Substitutions in a minibinder against the Glc operon transcriptional activator

The target is the Glc operon transcriptional activator from Clostridia: MKTEFIPASQIVANELSDMIFLQKIYQPNEKLPNEHELSAQLGVSRATLREAIKLLAAKGILNIKRGSGTFVSALEEQATDVFGLSYLKDKVKLVNNWFEFRLILEPSCIRLAIQNGTPEELQIIIDSANRMTALRERKEIPQEELIKEDQIFHIAIATATHNDIIQLIMPSLATAVRDSIITATQIGTDVKSIDNALTYHAKIAEFIEMQDADGAAMAMRYHLSKGIRDLNDSQNKESAQNTRLN

The starting design is a 66-residue minibinder: SDVQDAYVANNLIELLKKLNKAEEILADSDGEIEKELRKAVKKAKKIASDDLDVLIKAIEEKRKKR

Backbone model:
């Protein structure tokens, strides 16, 4: 079985998407730097950048205006109408569906990673968990760094499994998880409620150090179940007009 | 929001492509972990497909309102 290779243009497209949606460096309708400037900023060839821009334009994320440049596509500002309330309920269902899927897959992945991983591979998982704990302890939680570290954590687990199928699908799953987190913040769920997974990463790292695959799988299952509960509780708090977090 | 919804929808499409490929590979596998992966892949396909349908319908309804 062969591990799929990710094209450089897809890597750059993902980085640009993060700059727009996670880091919010570029606003809707804003013009991106020209190709020379942006390729230099990203450390890639102009050809690779051009392909990444085409990928994002095909997805409706960027708008290429001939002779004028490349712009971030327009967004509807916020869900202030009646239709938006119905759509927000569907978004909560999407996030809950991803937690449910993670309950199916991730306990088995961490169990297999502990069973098959080299000491170096397992240490990468532990270090990622420790970095997430440190990020959570900051006065202002750096959401974009936390989400990036969560992706590193899941990809590191996939690598340590030495299973070609898990490694094939995990990058796309990590992206879907990231998208679900971003969606949850848009609907008013505070970062700490979504970040319950990050609370339990230290526990999972502890079980890795103990070589306890069953304990790690149980900790993963418990954390994901609590994440679903906290998401639902956060929505009830928002309906009761509780504090907003940035 | 329409841009974010399109971005999420495209990521779900890419995930479904990978899950379809994984399912093809798993069809001939007999291992115990491969059985678990087949079950997980099948469930993930249903979840991702249902989520994609919900998101597409929401985008279409938003366009009609405008």
């Amino acid at each position: 079985m062969k591990t799929e290779f990710i094209p450089a243009s897809q890597i750059v497209a993902n980085e640009l998407s993060d700059m727009i949606f996670l880091q919010k460096i570029y606003q809707p309708n804003e013009k991106l730097p020209n190709e020379h400037e942006l390729s230099a900023q990203l450390g890639v060839s102009r050809a690779t950048l051009r392909e990444a821009i085409k990928l994002l334009a095909a997805k409706g994320i960027l708008n290429i205006k001939r002779g004028s440049g490349t712009f971030v596509s327009a967004l509807e500002e916020q869900a202030t109408d009646v239709f938006g309330l119905s759509y927000l309920k569907d978004k909560v269902k999407l996030v809950n569906n991803w937690f449910e899927f993670r309950l199916i897959l991730e306990p088995s992945c961490i169990r297999l990673a502990i069973q098959n991983g080299t000491p170096e591979e397992l240490q990468i998982i532990i270090d990622s968990a420790n970095r997430m704990t440190a990020l959570r302890e900051r006065k202002e939680i750096p959401q974009e760094e936390l989400i990036k570290e969560d992706q590193i954590f899941h990809i590191a687990i996939a690598t340590a499994t030495h299973n070609d199928i898990i490694q094939l699908i995990m990058p796309s799953l990590a992206t879907a998880v990231r998208d679900s987190i971003i969606t949850a913040t848009q609907i008013g769920t505070d970062v700490k409620s979504i970040d319950n997974a990050l609370t339990y990463h230290a526990k999972i790292a502890e079980f890795i150090e103990m070589q306890d695959a069953d304990g790690a799988a149980m900790a993963m299952r418990y954390h994901l179940s609590k994440g679903i509960r906290d998401l639902n509780d956060s929505q009830n708090k928002e309906s009761a007009q509780n504090t907003r977090l940035n | 929001s329409d841009v974010q919804d399109a971005y999420v929808a495209n990521n779900l499409i890419e995930l479904l492509k990978k899950l379809n490929k994984a399912e093809e590979i798993l069809a001939d596998s007999d291992g115990e972990i491969e059985k678990e992966l087949r079950k997980a892949v099948k469930k993930a396909k249903k979840i991702a497909s249902d989520d994609l349908d919900v998101l597409i319908k929401a985008i279409e309804e938003k366009r009609k309102k405008r």

All structures and outcomes below are computed predictions, plausible but untested by experiment.

The mutant Y7R+D51E gives a large predicted gain over the starting design and becomes the baseline. In the binder's first helix, Y7 lies against target S17, F21 and I61 and hydrogen-bonds to R178, whereas R7 finds no lasting partner. In the second helix, E51 keeps the contact of D51 with target L94 and its hydrogen bond to W98, but trades N97 for a salt bridge with K91. The binder shifts, and its Q4 and D5 lose their polar contacts. The longer acid plausibly reaches the lysine better, although neither substitution can be credited separately.

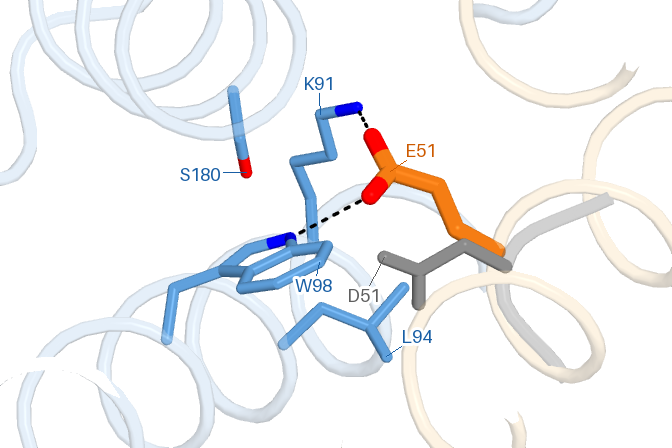
D51E with target K91, L94, W98 and S180, showing the old side chain in gray, the new one in orange and target residues in blue. Only one of the repeated predictions is pictured each time, with dashes for its possible hydrogen bonds; the text counts only contacts that most of the models share.

N10V+A44L ranks far lower than this baseline, and no reliable complex is predicted. Binder N10 has no persistent target contact, while A44, in the second helix, sits against target W98 and F101. Leucine may be too large for the space beside these rings, but this pair alone cannot show which substitution is responsible.

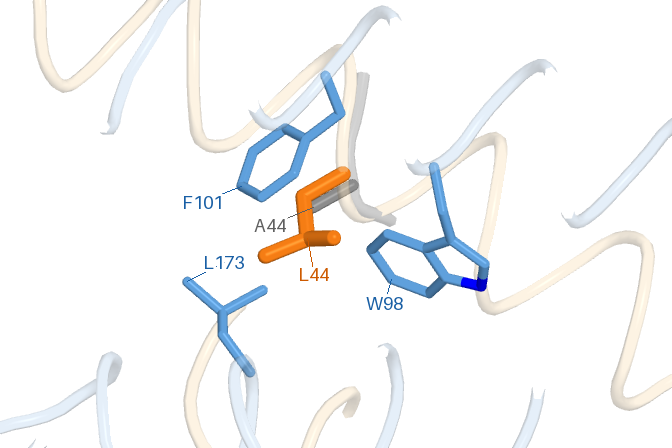
A44L with target W98, F101 and L173.

I47K+E51S is also a much poorer predicted binder, with no dependable placement on the target. In the baseline, I47 rests on target N97 and W98, and E51 engages target K91, L94 and W98. Lysine brings charge to a packing position, and serine is short and cannot form a salt bridge, so either could contribute.

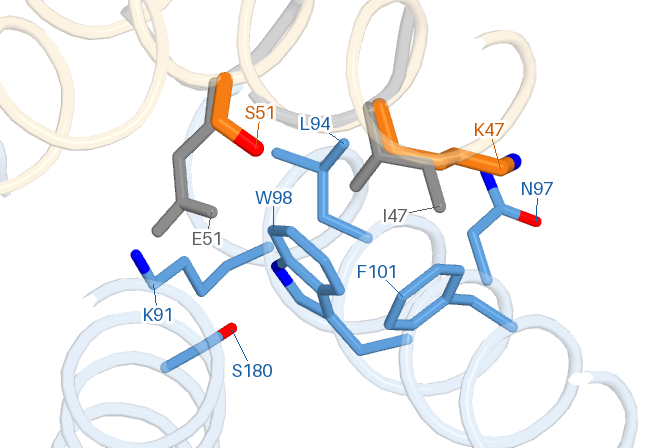
I47K+E51S with target K91, L94, N97, W98, F101 and S180.

With L37Y+E51D, the predicted loss is large and the binding mode becomes uncertain. Binder L37, in the second helix, normally meets target I165 and I166, an aliphatic surface that may not accommodate a bulky ring with a hydroxyl. Returning to aspartate at position 51 keeps the charge but shortens its reach toward target K91.

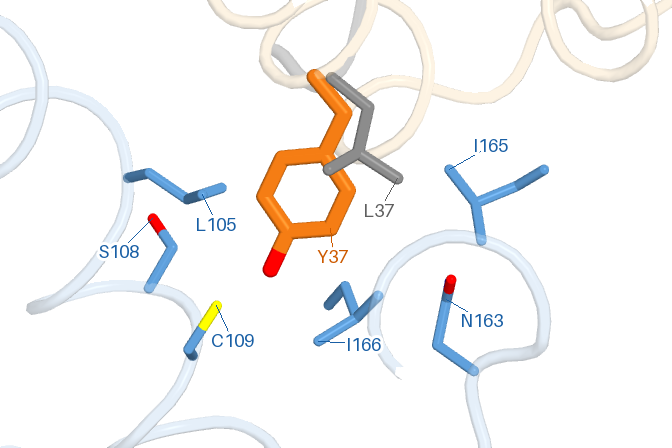
L37Y with target L105, S108, C109, N163, I165 and I166.

I47T+E51R is predicted to weaken binding. Binder T47 still touches target W98 but no longer N97. R51 gives up the salt bridge to target K91 and the hydrogen bond to W98, instead bonding to the backbone of F83 and G84 and lying against G84, L88 and L94. The binder moves, gaining contacts near its N terminus while N11 loses its partners. The new interactions apparently do not make up for the old ones.

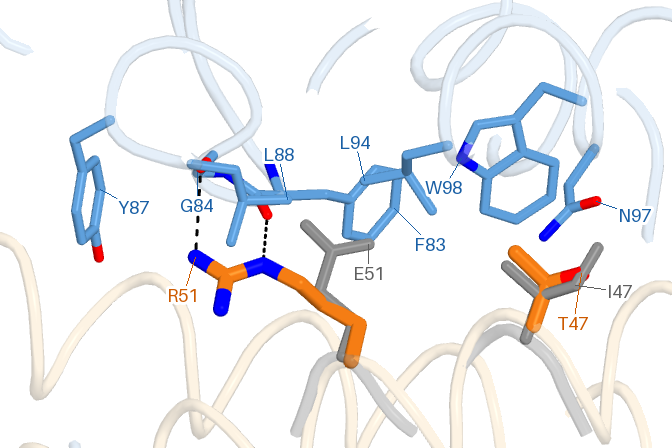
I47T+E51R with target F83, G84, Y87, L88, L94, N97 and W98.

I59L ranks about level with the baseline and is not kept. Late in the binder's second helix, I59 has no regular partner, whereas L59 reaches target L75, and a shift in the complex lets binder Q4 hydrogen-bond to target Q186. These additions bring no clear predicted benefit.

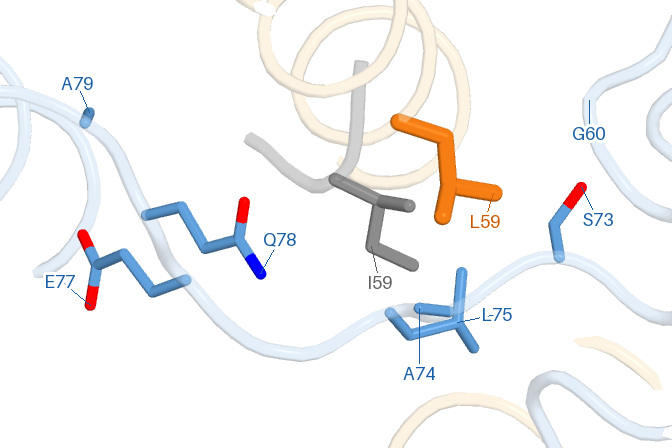
I59L with nearby target residues, including S73, A74, L75 and E77.

L37V+K62G produces a large predicted loss. The shorter V37 retains target I166 but loses I165, and the binder is displaced. Neither lysine nor glycine at binder position 62 holds a target contact. Reduced hydrophobic packing is one likely cause, although glycine could also loosen the end of the second helix.

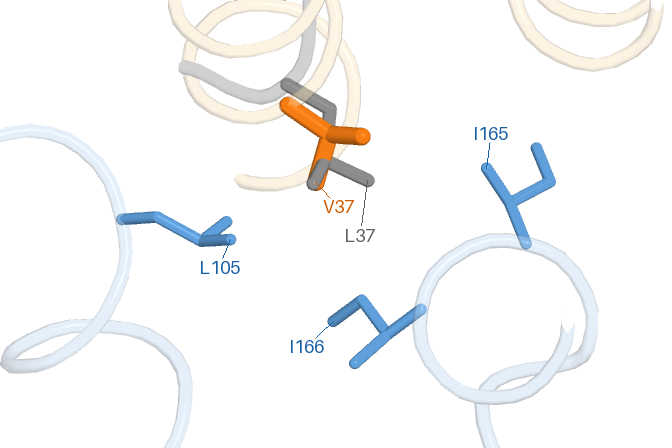
L37V with target L105, I165 and I166.

The single substitution A22E is predicted to weaken binding sharply, leaving no well-defined complex. A22, in the binder's first helix, only grazes target I165, L168 and I169. Glutamate would push a larger, charged group toward these hydrophobic side chains, where shedding its water is costly. A residue with little contact can thus still be tightly constrained.

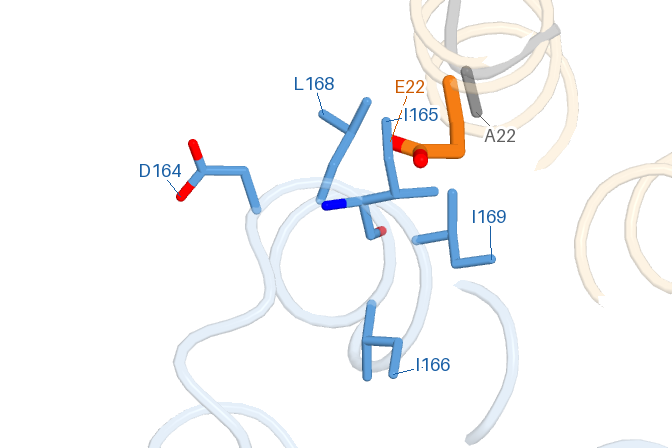
A22E with target D164, I165, I166, L168 and I169.

L19A is a poorer predicted binder than the baseline. One turn earlier than A22 on the same helix, L19 fits against target I169, which alanine scarcely reaches, and the binder settles differently. The length of leucine probably serves to cover this part of the hydrophobic surface.

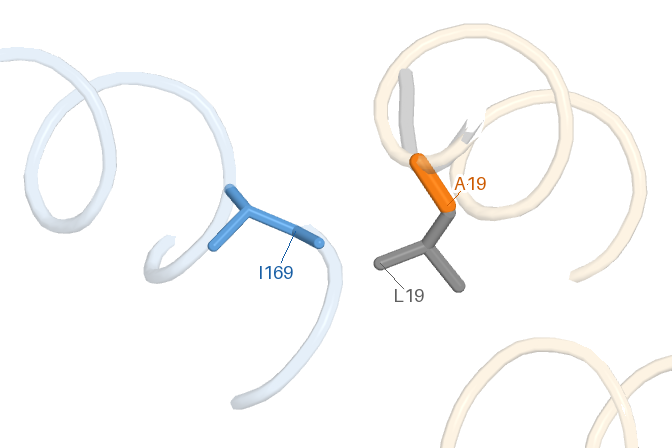
L19A with target I169.

L15F leaves predicted binding essentially unchanged and is not carried forward. In the first helix, F15 keeps the contacts of leucine with target W98, S172 and L173 and adds F83. As the binder repositions, its V3 gains target S17, F21 and L22, while its N11 loses target T175 and D179 and its K18 leaves target L168. The site appears to accept a larger hydrophobic residue, with gains and losses roughly cancelling.

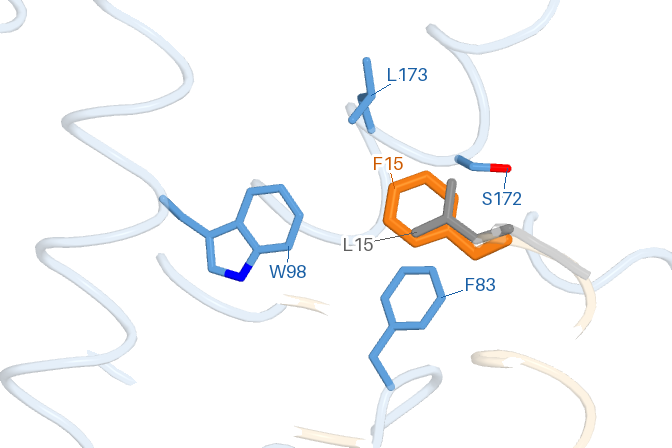
L15F with target F83, W98, S172 and L173.

N10D ranks higher and joins Y7R+D51E in the baseline. Neither asparagine nor aspartate at this first-helix position makes a sustained target contact. The binder shifts, however, and hydrogen bonds form from its Q4 to target Q186 and from its E51 to target S180. The benefit therefore seems indirect. The Q4 bond also appears in I59L without a gain, so it is unlikely to be the whole explanation.

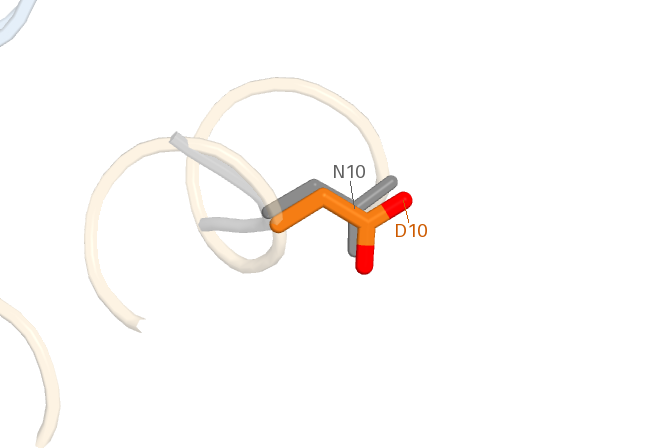
N10D, with no target residue near enough to be drawn.

At the neighboring position, N11D causes a large predicted loss against the new baseline. Binder N11 lies against target T175 and hydrogen-bonds to D179. In the shifted complex, D11 keeps the T175 contact but puts a negative charge beside that of D179. Because the two binder side chains are almost the same size, exchanging a hydrogen-bond donor for a repelling charge is the probable cause.

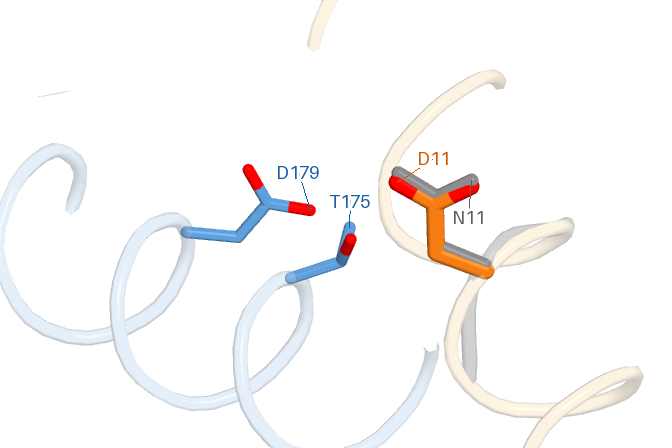
N11D with target T175 and D179.

N11V+V54E ranks far lower and cannot be placed on the target with confidence. Valine lacks the amide with which binder N11 bonds to target D179. In the second helix, V54 normally contacts target Y87, D90 and L94, so glutamate there could both disturb packing and repel D90. The two effects cannot be separated.

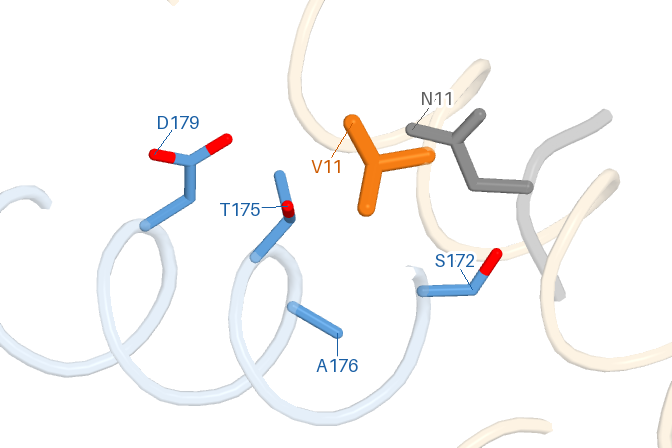
N11V with target S172, T175, A176 and D179.

A44L on its own is a much poorer predicted binder, again without a reliable complex. In this baseline, A44 sits against target F101. The result supports the inference that there is room only for a small side chain, and suggests that A44L could account for the earlier loss with N10V+A44L.

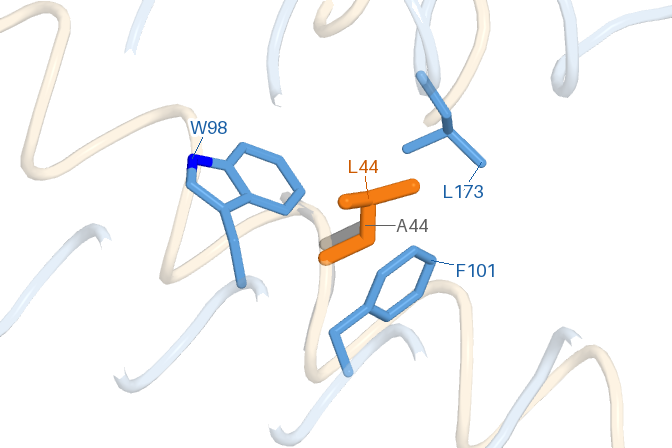
A44L with target W98, F101 and L173 around it.

L19Y+I47S is predicted to weaken binding greatly, and the arrangement of the complex is unresolved. The pair alters a hydrophobic contact on each binder helix: L19 with target I169, and I47 with target N97 and W98. Tyrosine may crowd the first site, while the small, polar serine may leave the second underfilled.

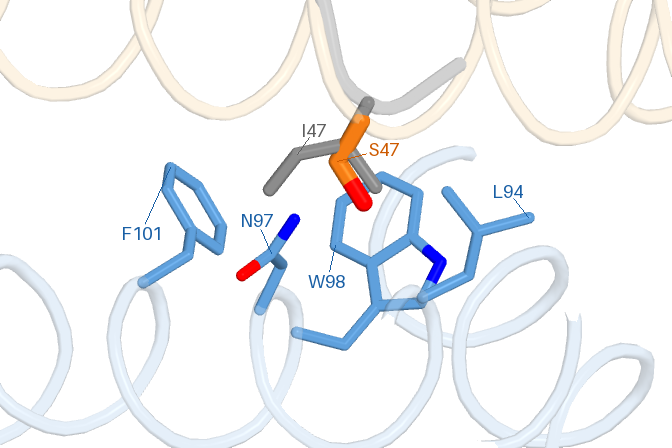
I47S with target L94, N97, W98 and F101.

For K18Y, the result is a large predicted loss. In the first helix, K18 lies along target L168 and hydrogen-bonds to S172, and tyrosine preserves only the L168 contact. The binder moves, breaking the hydrogen bond from its E36 to target S108. A new salt bridge from binder R7 to target D179 and a contact from binder A58 to target F83 evidently do not compensate. Lysine seems suited here because it combines a nonpolar stem with a flexible donor tip.

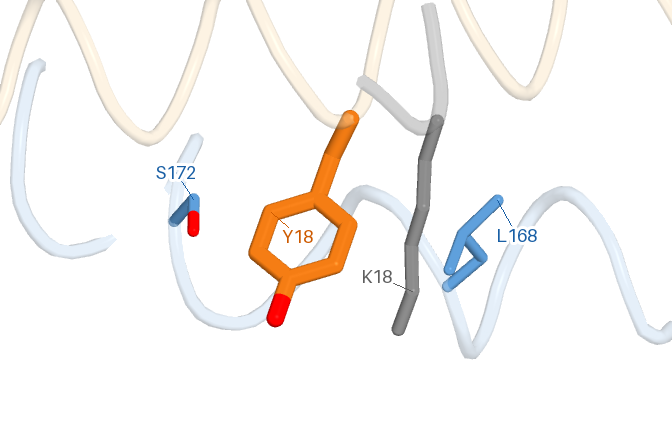
K18Y with target L168 and S172.

E51K+E61R ranks far below the baseline. Binder K51 still touches target L94, but it faces the like charge of K91 and loses the hydrogen bonds to W98 and S180. Farther along the second helix, E61 rests on target F83, whereas R61 pairs with target E15 and contacts L42. Binder Q4, A22 and K43 also lose contacts as the complex rearranges. Charge reversal at position 51 is a plausible contributor, though it is not tested alone.

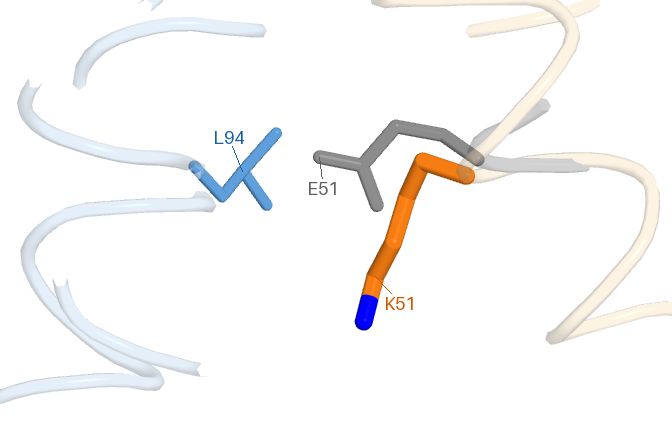
E51K with target L94.

I33W+I47Q is a much poorer predicted binder, with no trustworthy binding mode. Early in the second helix, I33 only brushes target S108, L112 and N163, and tryptophan may not fit there. Glutamine at binder position 47 puts a polar amide where isoleucine meets target W98. Either substitution could underlie the loss.

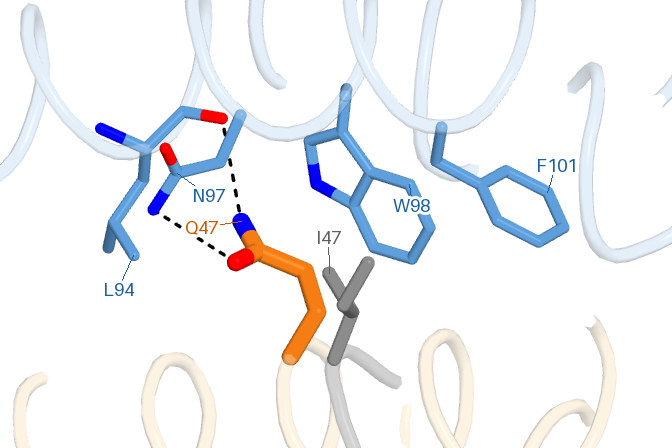
I47Q with target L94, N97, W98 and F101.

The best design overall carries Y7R+N10D+D51E, ranks far higher than the starting design and has a confidently predicted interface. Its sequence is: SDVQDARVADNLIELLKKLNKAEEILADSDGEIEKELRKAVKKAKKIASDELDVLIKAIEEKRKKR

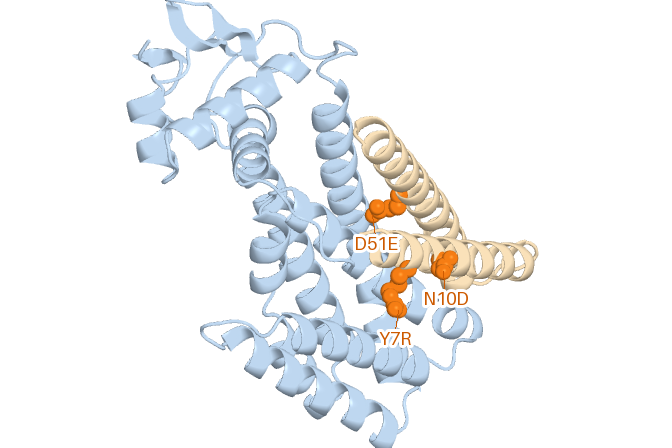
The whole final complex, with the target in pale blue, the binder in pale orange and the side chains that differ from the start as orange spheres.

Against this target, the predictions favor a binder whose two helices cover the hydrophobic surface around target W98, F101, I165, I166 and I169 with side chains of matching size. On the binder, leucine is preferred to alanine at position 19, and position 15 accepts leucine or phenylalanine. Alanine is favored at positions 22 and 44, where glutamate and leucine, respectively, cause large predicted losses. L37, I47 and V54 also look worth keeping as aliphatic residues, although the evidence for them comes only from double mutants.

Around this core, the predictions favor complementary polar groups: a neutral donor, N11, facing target D179; K18 reaching target S172; and E51 engaging target K91, W98 and S180. Every mutant that replaces E51 ranks lower, but each also carries another substitution. D10 is favored without a steady contact of its own, and the separate role of R7 is unknown. The changes to avoid are an acid facing target D179, a base facing target K91, tyrosine at binder position 18, and charge or excess bulk where the binder's alanines meet the hydrophobic surface. Extra contacts at the edge of the interface do not necessarily improve predicted binding.